Student: The target is the phosphohistidine phosphatase SixA from Cyclobacteriaceae: MKQLFLLRHGEAGFSQGSDFQRQLTEKGRENLVRMGKSLDKKLKSVDLMYCSTAQRTMETADLIGKYITIKESMFTKVIYHGDMGDMIALLEKTSSSVDSCLLVGHNPTISLLLAHLSDENYLGLQPGMMAVIDLEISEWKMIGFGTGILKEIIQ

The starting design is a 70-residue minibinder: QSFFDGFSPRGRQILDDVYDLDPDSVKRLSPARRRIVERALAILRRSGVDSPEARQLIERAKALLAKPTQ

In silico complex, binder last:
């Protein structure tokens, strides 16, 4: 059994400059802290995090990491510029010793991934929402369409 | 706040999805993402809203739609 957590970064500011450098708003940070405190009783750790290198996703991961233990992290721009297929390719290569994986990314891509894995209609994750997916697989290379069950949305 | 508060919950989600998608990082646009961007542009044009945020999102949507299909 594998478990996947899909986290959309928190609310970020409107920027006239670089999208990559957009920071979380004060409200976005406050909401993530609130969600992180509620996680303390639901989720203690994840074995591996994949996180986009955009400022807003890095800030999100930093805040959440104060409330759950992230055993290993991989930061990659592939999550910033990639499509759903790139997310699946990344997850497929995950070591079989990893039982729980967190992916911190962006819409619409992360929400398309949720819909694809769970065989559900598109449900757009709001900023800072976390989807909890139980994957009916024994190895990450088996991840694909309809292999997951959406258990919960946390925010 | 506040720009998004002027739209229905469904409209907000569609616009917010496009706001999260950087045209400078995207080389090709999948059919699924293209449909989302097209809906966002239609919502913006129909709304008649003329604000810096609306203009930025319209230009972003146009830039995304100019990408080749994946």
């Amino acid at each position: 059994m594998k478990q996947l957590f899909l986290l959309r970064h928190g609310e970020a500011g409107f920027s006239q400059g670089s999208d990559f450098q957009r920071q979380l708003t004060e409200k976005g940070r406050e909401n993530l802290v609130r969600m992180g405190k509620s996680l303390d009783k639901k989720l203690k750790s994840v074995d591996l995090m994949y996180c986009s290198t955009a400022q807003r996703t890095m800030e999100t991961a930093d805040l959440i990491g104060k409330y759950i233990t992230i055993k290993e992290s991989m930061f990659t721009k592939v999550i910033y510029h990639g499509d759903m297929g790139d997310m699946i390719a990344l997850l497929e290569k995950t070591s079989s010793s990893v039982d729980s994986c967190l992916l911190v990314g962006h819409n619409p891509t992360i929400s398309l991934l949720l819909a694809h894995l769970s065989d559900e209609n598109y449900l757009g994750l709001q900023p800072g929402m976390m989807a909890v997916i139980d994957l009916e697989i024994s190895e990450w290379k088996m991840i694909g369409f309809g292999t997951g069950i959406l258990k919960e949305i946390i925010q | 706040q506040s720009f998004f508060d002027g739209f229905s919950p469904r409209g907000r989600q569609i616009l917010d999805d496009v706001y999260d998608l950087d045209p400078d990082s995207v080389k090709r646009l999948s059919p699924a993402r293209r449909r989302i961007v097209e809906r966002a542009l239609a919502i913006l044009r129909r709304s008649g809203v003329d604000s810096p945020e609306a203009r930025q999102l319209i230009e972003r949507a146009k830039a995304l739609l100019a990408k080749p299909t994946q």

How does it sit?

Tutor: The binder's second helix lies against the target, with Asp20 reaching into a basic pocket formed by target Arg8, His9, Arg22, Arg56 and His106. Its third helix covers target Pro108 and Leu112, and its fourth meets target Phe14. All structures and binding outcomes here come from computation, not measurement. Each round is compared with the best design so far, the template.

Student: What does D22R+R33Q do? Binder Asp22 hydrogen-bonds to target Tyr80, near target Asp19. Binder Arg33 pairs with target Asp83 and touches Pro108, Thr109 and Leu112.

Tutor: Predicted binding is greatly reduced, and no reliable pose emerges. Arginine might seem a better neighbour for target Asp19, but both substitutions disturb polar contacts, and either could be responsible.

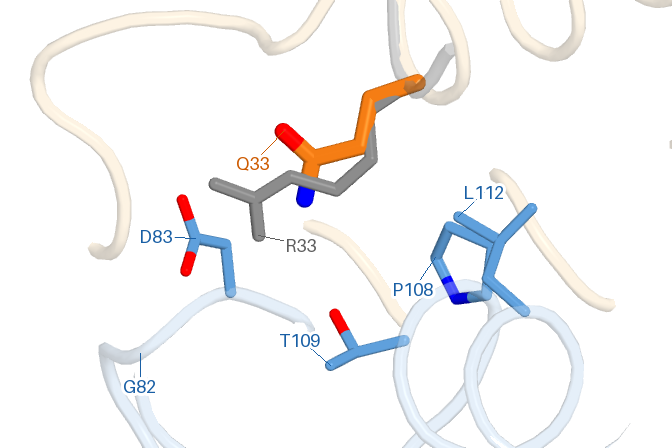
R33Q near target Asp83, Pro108 and Leu112, with the old side chain gray, the new one orange and target residues blue. In every panel, a dashed line is a polar contact in that particular model; the text goes by what most predictions agree on, which may be fewer bonds.

Student: And D17Y+I36M? Binder Asp17 hydrogen-bonds to target Asn107 and Tyr122, while binder Ile36 rests on target Pro108 and Tyr122.

Tutor: A predicted loss. Tyr17 lies on target Pro108 without those hydrogen bonds, and Met36 finds no steady partner. This patch may prefer a short polar group beside a branched hydrophobic one.

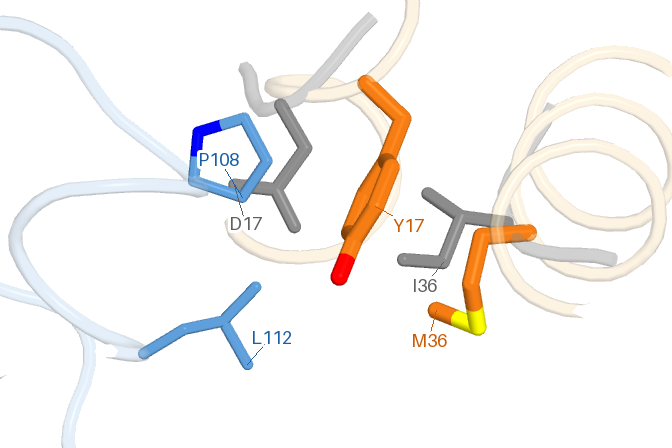
D17Y+I36M near target Pro108 and Leu112, with the old binder laid onto the new pose.

Student: Y19E+I36V shortens that isoleucine and replaces binder Tyr19, which packs against target Phe14 and Arg22 and hydrogen-bonds to the backbone of Gly13 and Phe14. What happens?

Tutor: The predicted loss is large, with no trustworthy pose. Glutamate adds charge to an already acidic helix, and valine offers less packing surface; either might matter.

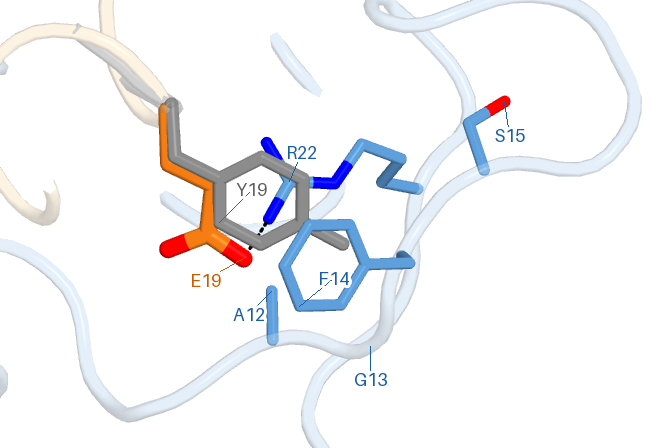
Y19E beside target Gly13, Phe14 and Arg22.

Student: What about Q1N+D22Q? Binder Gln1 only grazes target Glu11, and Asp22 has its bond to target Tyr80.

Tutor: Predicted binding is reduced. Asn1 reaches target Phe14, but Gln22 loses the Tyr80 bond, and binder Arg60 loses its salt bridge to target Asp19. Those contacts may outweigh any relief from charge repulsion.

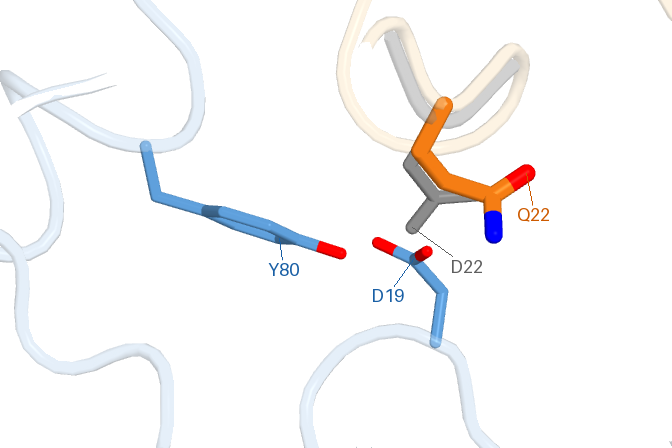
D22Q beside target Asp19 and Tyr80.

Student: In D16E+D17S, binder Asp16 starts with a salt bridge to target Arg8, and Asp17 with its bonds to target Asn107 and Tyr122. How does that fare?

Tutor: Predicted binding falls sharply, and the pose is uncertain. Lengthening one side chain and shortening its neighbour could misplace their polar groups.

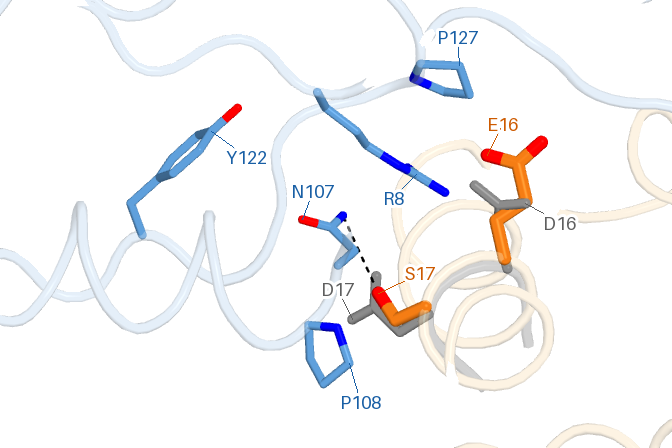
D16E+D17S near target Arg8, Asn107 and Tyr122.

Student: And D20N+Q70N? Binder Asp20 forms salt bridges with target Arg8, Arg22 and Arg56, whereas binder Gln70 merely brushes target Asp83.

Tutor: A large predicted loss, without a dependable pose. Asparagine keeps the shape but drops the charge, which a phosphatase's basic pocket probably favors. That makes D20N the likelier cause, though it is not isolated.

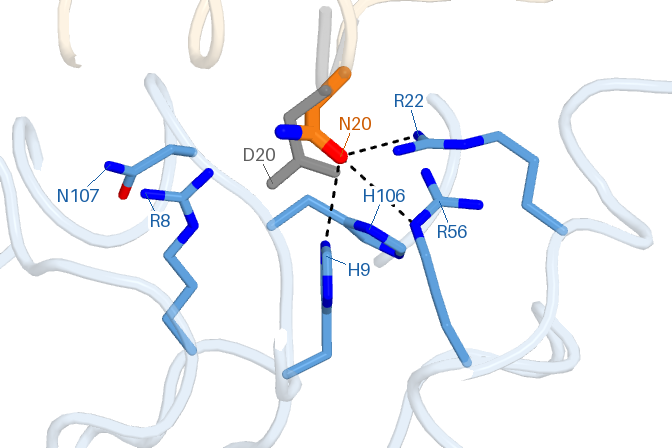
D20N among target Arg8, His9, Arg22 and Arg56.

Student: How about Q13V+Q56E? Binder Gln13 touches target Gly124 and hydrogen-bonds to Gln126. Binder Gln56 touches target Phe14 and bonds to the Ser15 backbone.

Tutor: Predicted binding is reduced. Val13 hardly reaches its neighbours, Glu56 keeps only the packing, and Asp20 loses its bridge to target Arg22. Thinner polar contact plausibly explains it.

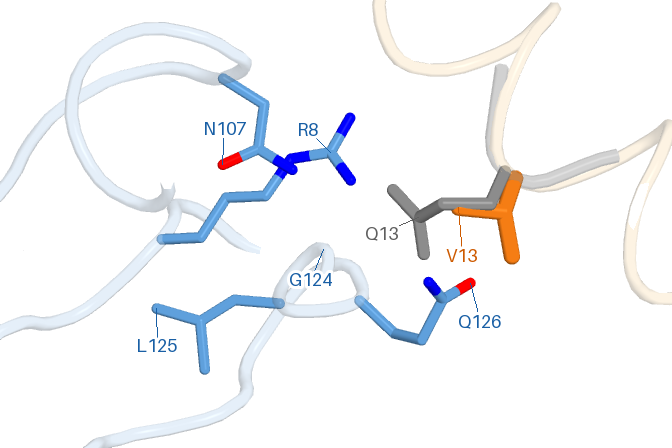
Q13V near target Gly124 and Gln126.

Student: D16W+E53I replaces Asp16, the partner of target Arg8, and binder Glu53, which lies against target Phe14. What follows?

Tutor: Predicted binding is much reduced, and no convincing pose forms. Tryptophan may be too bulky for the pocket's rim, though Ile53 could contribute.

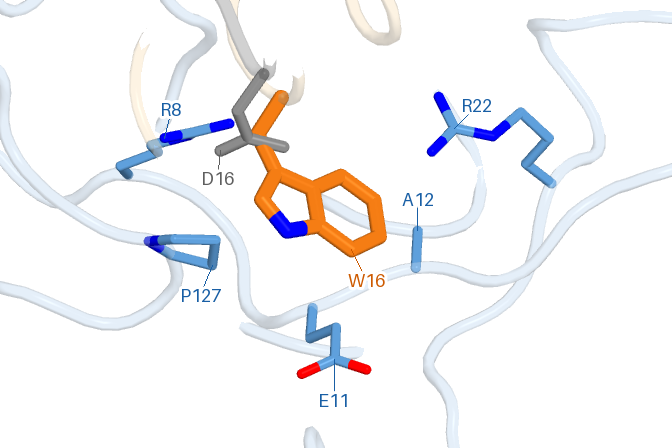
D16W near target Arg8, Arg22 and Pro127.

Student: What of Q1S+S25A? Gln1 has its faint contact with target Glu11, and binder Ser25 sits against target Tyr80 and His81.

Tutor: Predicted binding is improved, and this becomes the template. Ser1 has no steady contact, while Ala25 keeps the same packing, perhaps suiting those rings better without a hydroxyl. Binder Arg33 gains a bond to the target Gly82 backbone, but Gln13 and Tyr19 each give up a hydrogen bond, so the explanation is tentative.

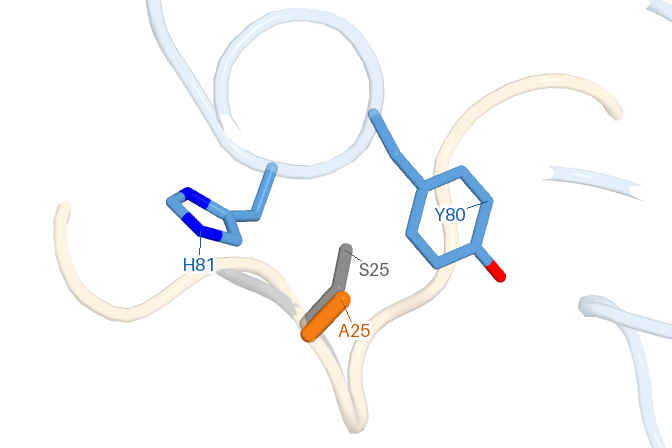
S25A against target Tyr80 and His81.

Student: And Y19Q+L21I? Binder Tyr19 packs on target Phe14 and Arg22 and now bonds to the Ser15 backbone. Binder Leu21 touches target Pro108.

Tutor: A predicted gain, so both substitutions enter the template. Gln19 still touches target Phe14, and its backbone still bonds to target Arg22. Ile21 stays on Pro108. Some contacts disappear, including Arg33's bonds to target Gly82 and Thr109, so the contacts don't explain the gain.

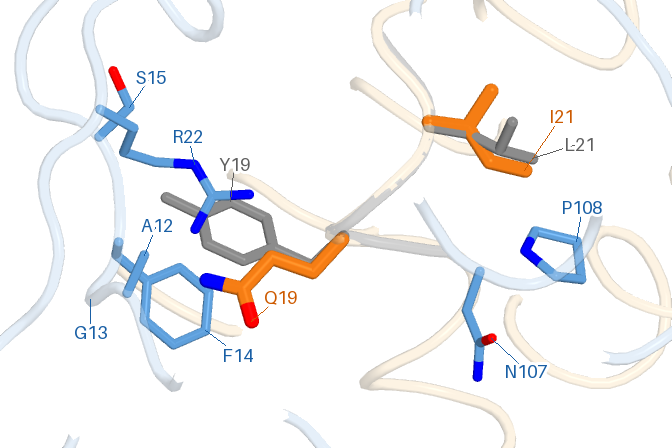
Y19Q+L21I near target Phe14, Arg22 and Pro108.

Student: Q19R+I21L changes those same residues, on target Phe14 and Pro108. Does it matter?

Tutor: Predicted binding is essentially unchanged, and the template stays. Arg19 gains a salt bridge to target Glu11 and a bond to the Gly13 backbone, but approaches the like charge of target Arg22, so the effects may cancel. Leu21 still packs on Pro108.

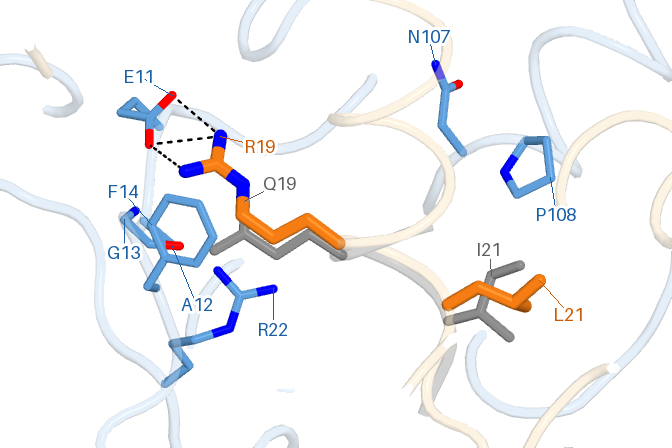
Q19R+I21L near target Glu11, Phe14, Arg22 and Pro108.

Student: What about D20V+D22E, with binder Asp20 in the basic pocket and Asp22 bonded to target Tyr80?

Tutor: The predicted loss is large, and no pose is credible. Valine cannot pair with arginines, which again suggests the pocket needs charge, although the longer Glu22 may also fit poorly.

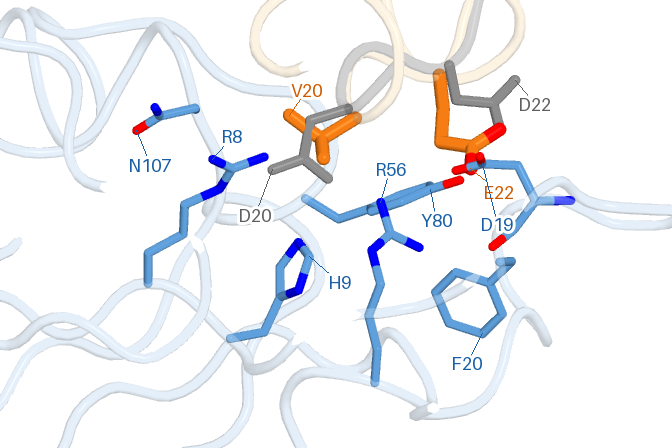
D20V+D22E laid onto the earlier design's pose, near target Arg8, Arg56 and Tyr80.

Student: And R33Y+L57K? Binder Arg33 now just packs on target Asp83 and Pro108, and binder Leu57 on target Phe14.

Tutor: Predicted binding drops steeply, leaving no reliable pose. A rigid ring may crowd position 33, while lysine puts a charge where leucine gave hydrophobic cover.

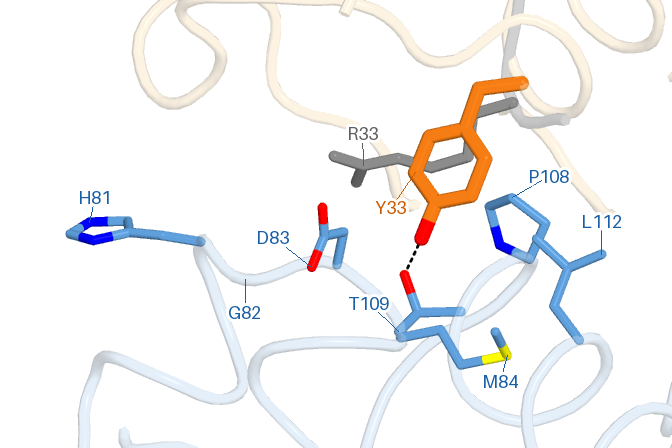
R33Y near target Asp83, Pro108 and Leu112.

Student: How does A25Y+E53I do? Binder Ala25 touches target Tyr80, and Glu53 touches target Phe14.

Tutor: It gives a large predicted loss. Tyr25 reaches target Lys77 as well as Tyr80, but Ile53 scarcely meets Phe14. Binder Phe3 leaves Phe14, and Gln19 and Asp20 lose their bonds to target Arg22. The bigger ring may shift the binder, though E53I has now appeared in two losses.

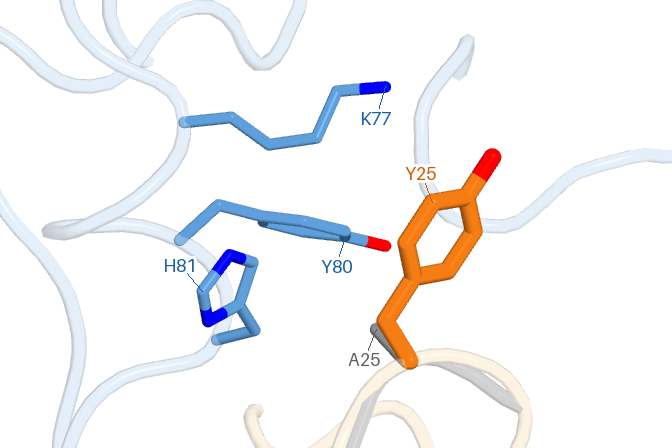
A25Y near target Lys77, Tyr80 and His81.

Student: Then R28H+R33T? Binder Arg28 has no steady target contact, and Arg33 lies on target Asp83 and Pro108.

Tutor: Predicted binding is improved, making this the template. His28 also lacks a steady partner, and Thr33 keeps only Pro108. Compact, branched threonine may suit that surface, or less positive charge may help near a basic pocket. Neither substitution can claim the credit alone.

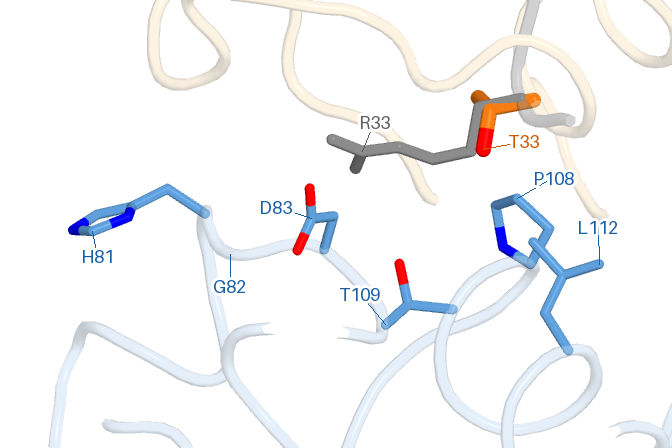
R33T near target Asp83, Pro108 and Leu112.

Student: What about I14T+D16S? Binder Ile14 makes no lasting target contact, and Asp16 pairs with target Arg8.

Tutor: No real change in predicted binding, so the template stands. Thr14 has no steady contact either. Ser16 hydrogen-bonds to target Arg8 and binder Asp17 takes over the salt bridge, which probably compensates.

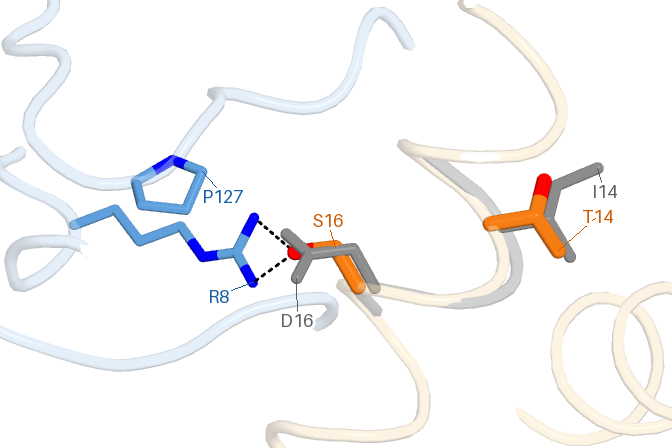
I14T+D16S near target Arg8 and Pro127.

Student: And D16E+D22S, replacing the aspartates bonded to target Arg8 and Tyr80?

Tutor: Predicted binding is greatly reduced. Ser22 keeps the Tyr80 bond, so that bond alone doesn't secure the outcome. Glu16 touches target Pro127 and keeps a backbone-mediated bond to Arg8, with Asp17 again supplying the salt bridge. Asp20, however, loses target Arg22. Since serine was tolerated at 16, length may matter more than charge there, though Ser22 could be responsible.

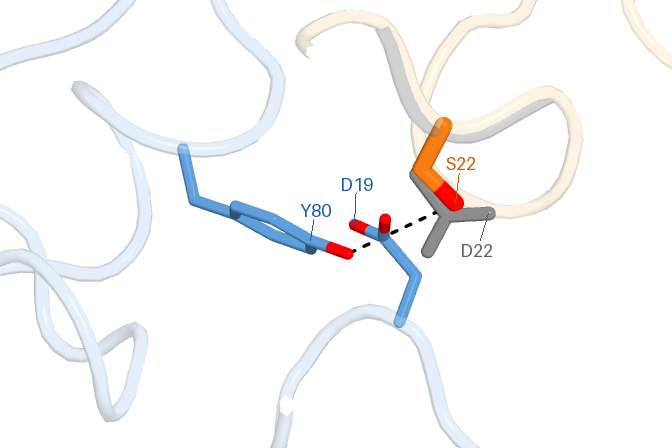
D22S beside target Asp19 and Tyr80.

Student: What happens with D20Y+Q56L? Binder Asp20 holds the pocket's arginines, and binder Gln56 bonds to the target Ser15 backbone.

Tutor: A large predicted loss, with the pose unresolved. Tyrosine is bulky and uncharged, probably a poor match for the pocket, and leucine's side chain cannot hydrogen-bond.

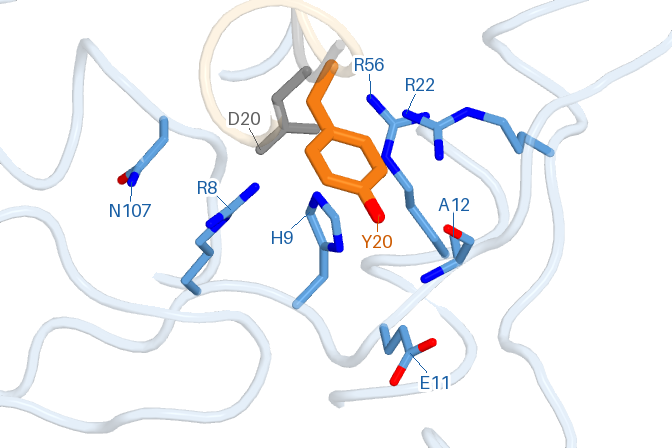
D20Y laid onto the earlier design's pose, among target Arg8, Arg22 and Arg56.

Student: And R12A+Q56E? Binder Arg12 has no steady partner, and Gln56 has that bond to target Ser15.

Tutor: Predicted binding is about unchanged, and the template is kept. Ala12 makes no steady contact, Glu56 only skims target Phe14 and Ser15, and Asp20 gains a hydrogen bond to target His106. The Ser15 bond looks dispensable, hinting that Q13V drove the earlier loss with Q56E, though the template has since changed.

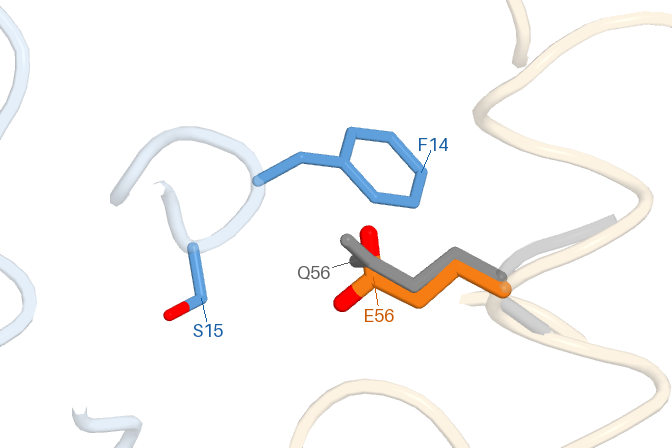
Q56E near target Phe14 and Ser15.

Student: Which design is best overall?

Tutor: The one carrying Q1S+Y19Q+L21I+S25A+R28H+R33T, with a confidently modelled interface and a large predicted gain over the start: SSFFDGFSPRGRQILDDVQDIDPDAVKHLSPATRRIVERALAILRRSGVDSPEARQLIERAKALLAKPTQ

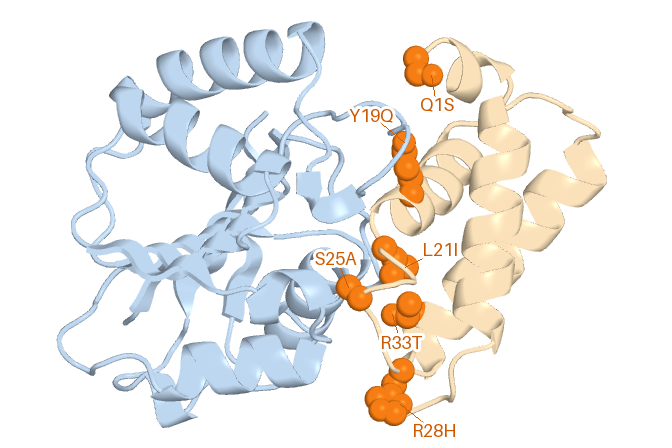
The final complex, with the target pale blue, the binder pale orange and side chains that differ from the start as orange spheres.

Student: So what does this target want from a binder?

Tutor: The predictions favor an aspartate at binder position 20, set among target Arg8, Arg22 and Arg56. Around it they favor Asp17 bonding to target Asn107 and Tyr122, a short polar residue at 16 beside target Arg8, and Asp22 by target Tyr80, despite the nearby negative charge. Gln13 against target Gly124 also seems worth keeping.

For packing, they favor Ile21, Thr33 and Ile36 around target Pro108, and a small Ala25 against target Tyr80. Target Phe14 is covered by binder Phe3, Phe4, Glu53, Leu57 and position 19, where glutamine or arginine both appear acceptable.

They argue against removing the charge at 20, lengthening 16, or placing aromatic rings at 17, 25 or 33. Glutamate at 19, isoleucine at 53 and every replacement tried at 22 also appear only in predicted losses. Because the substitutions came in pairs, each of these single-position preferences remains an inference.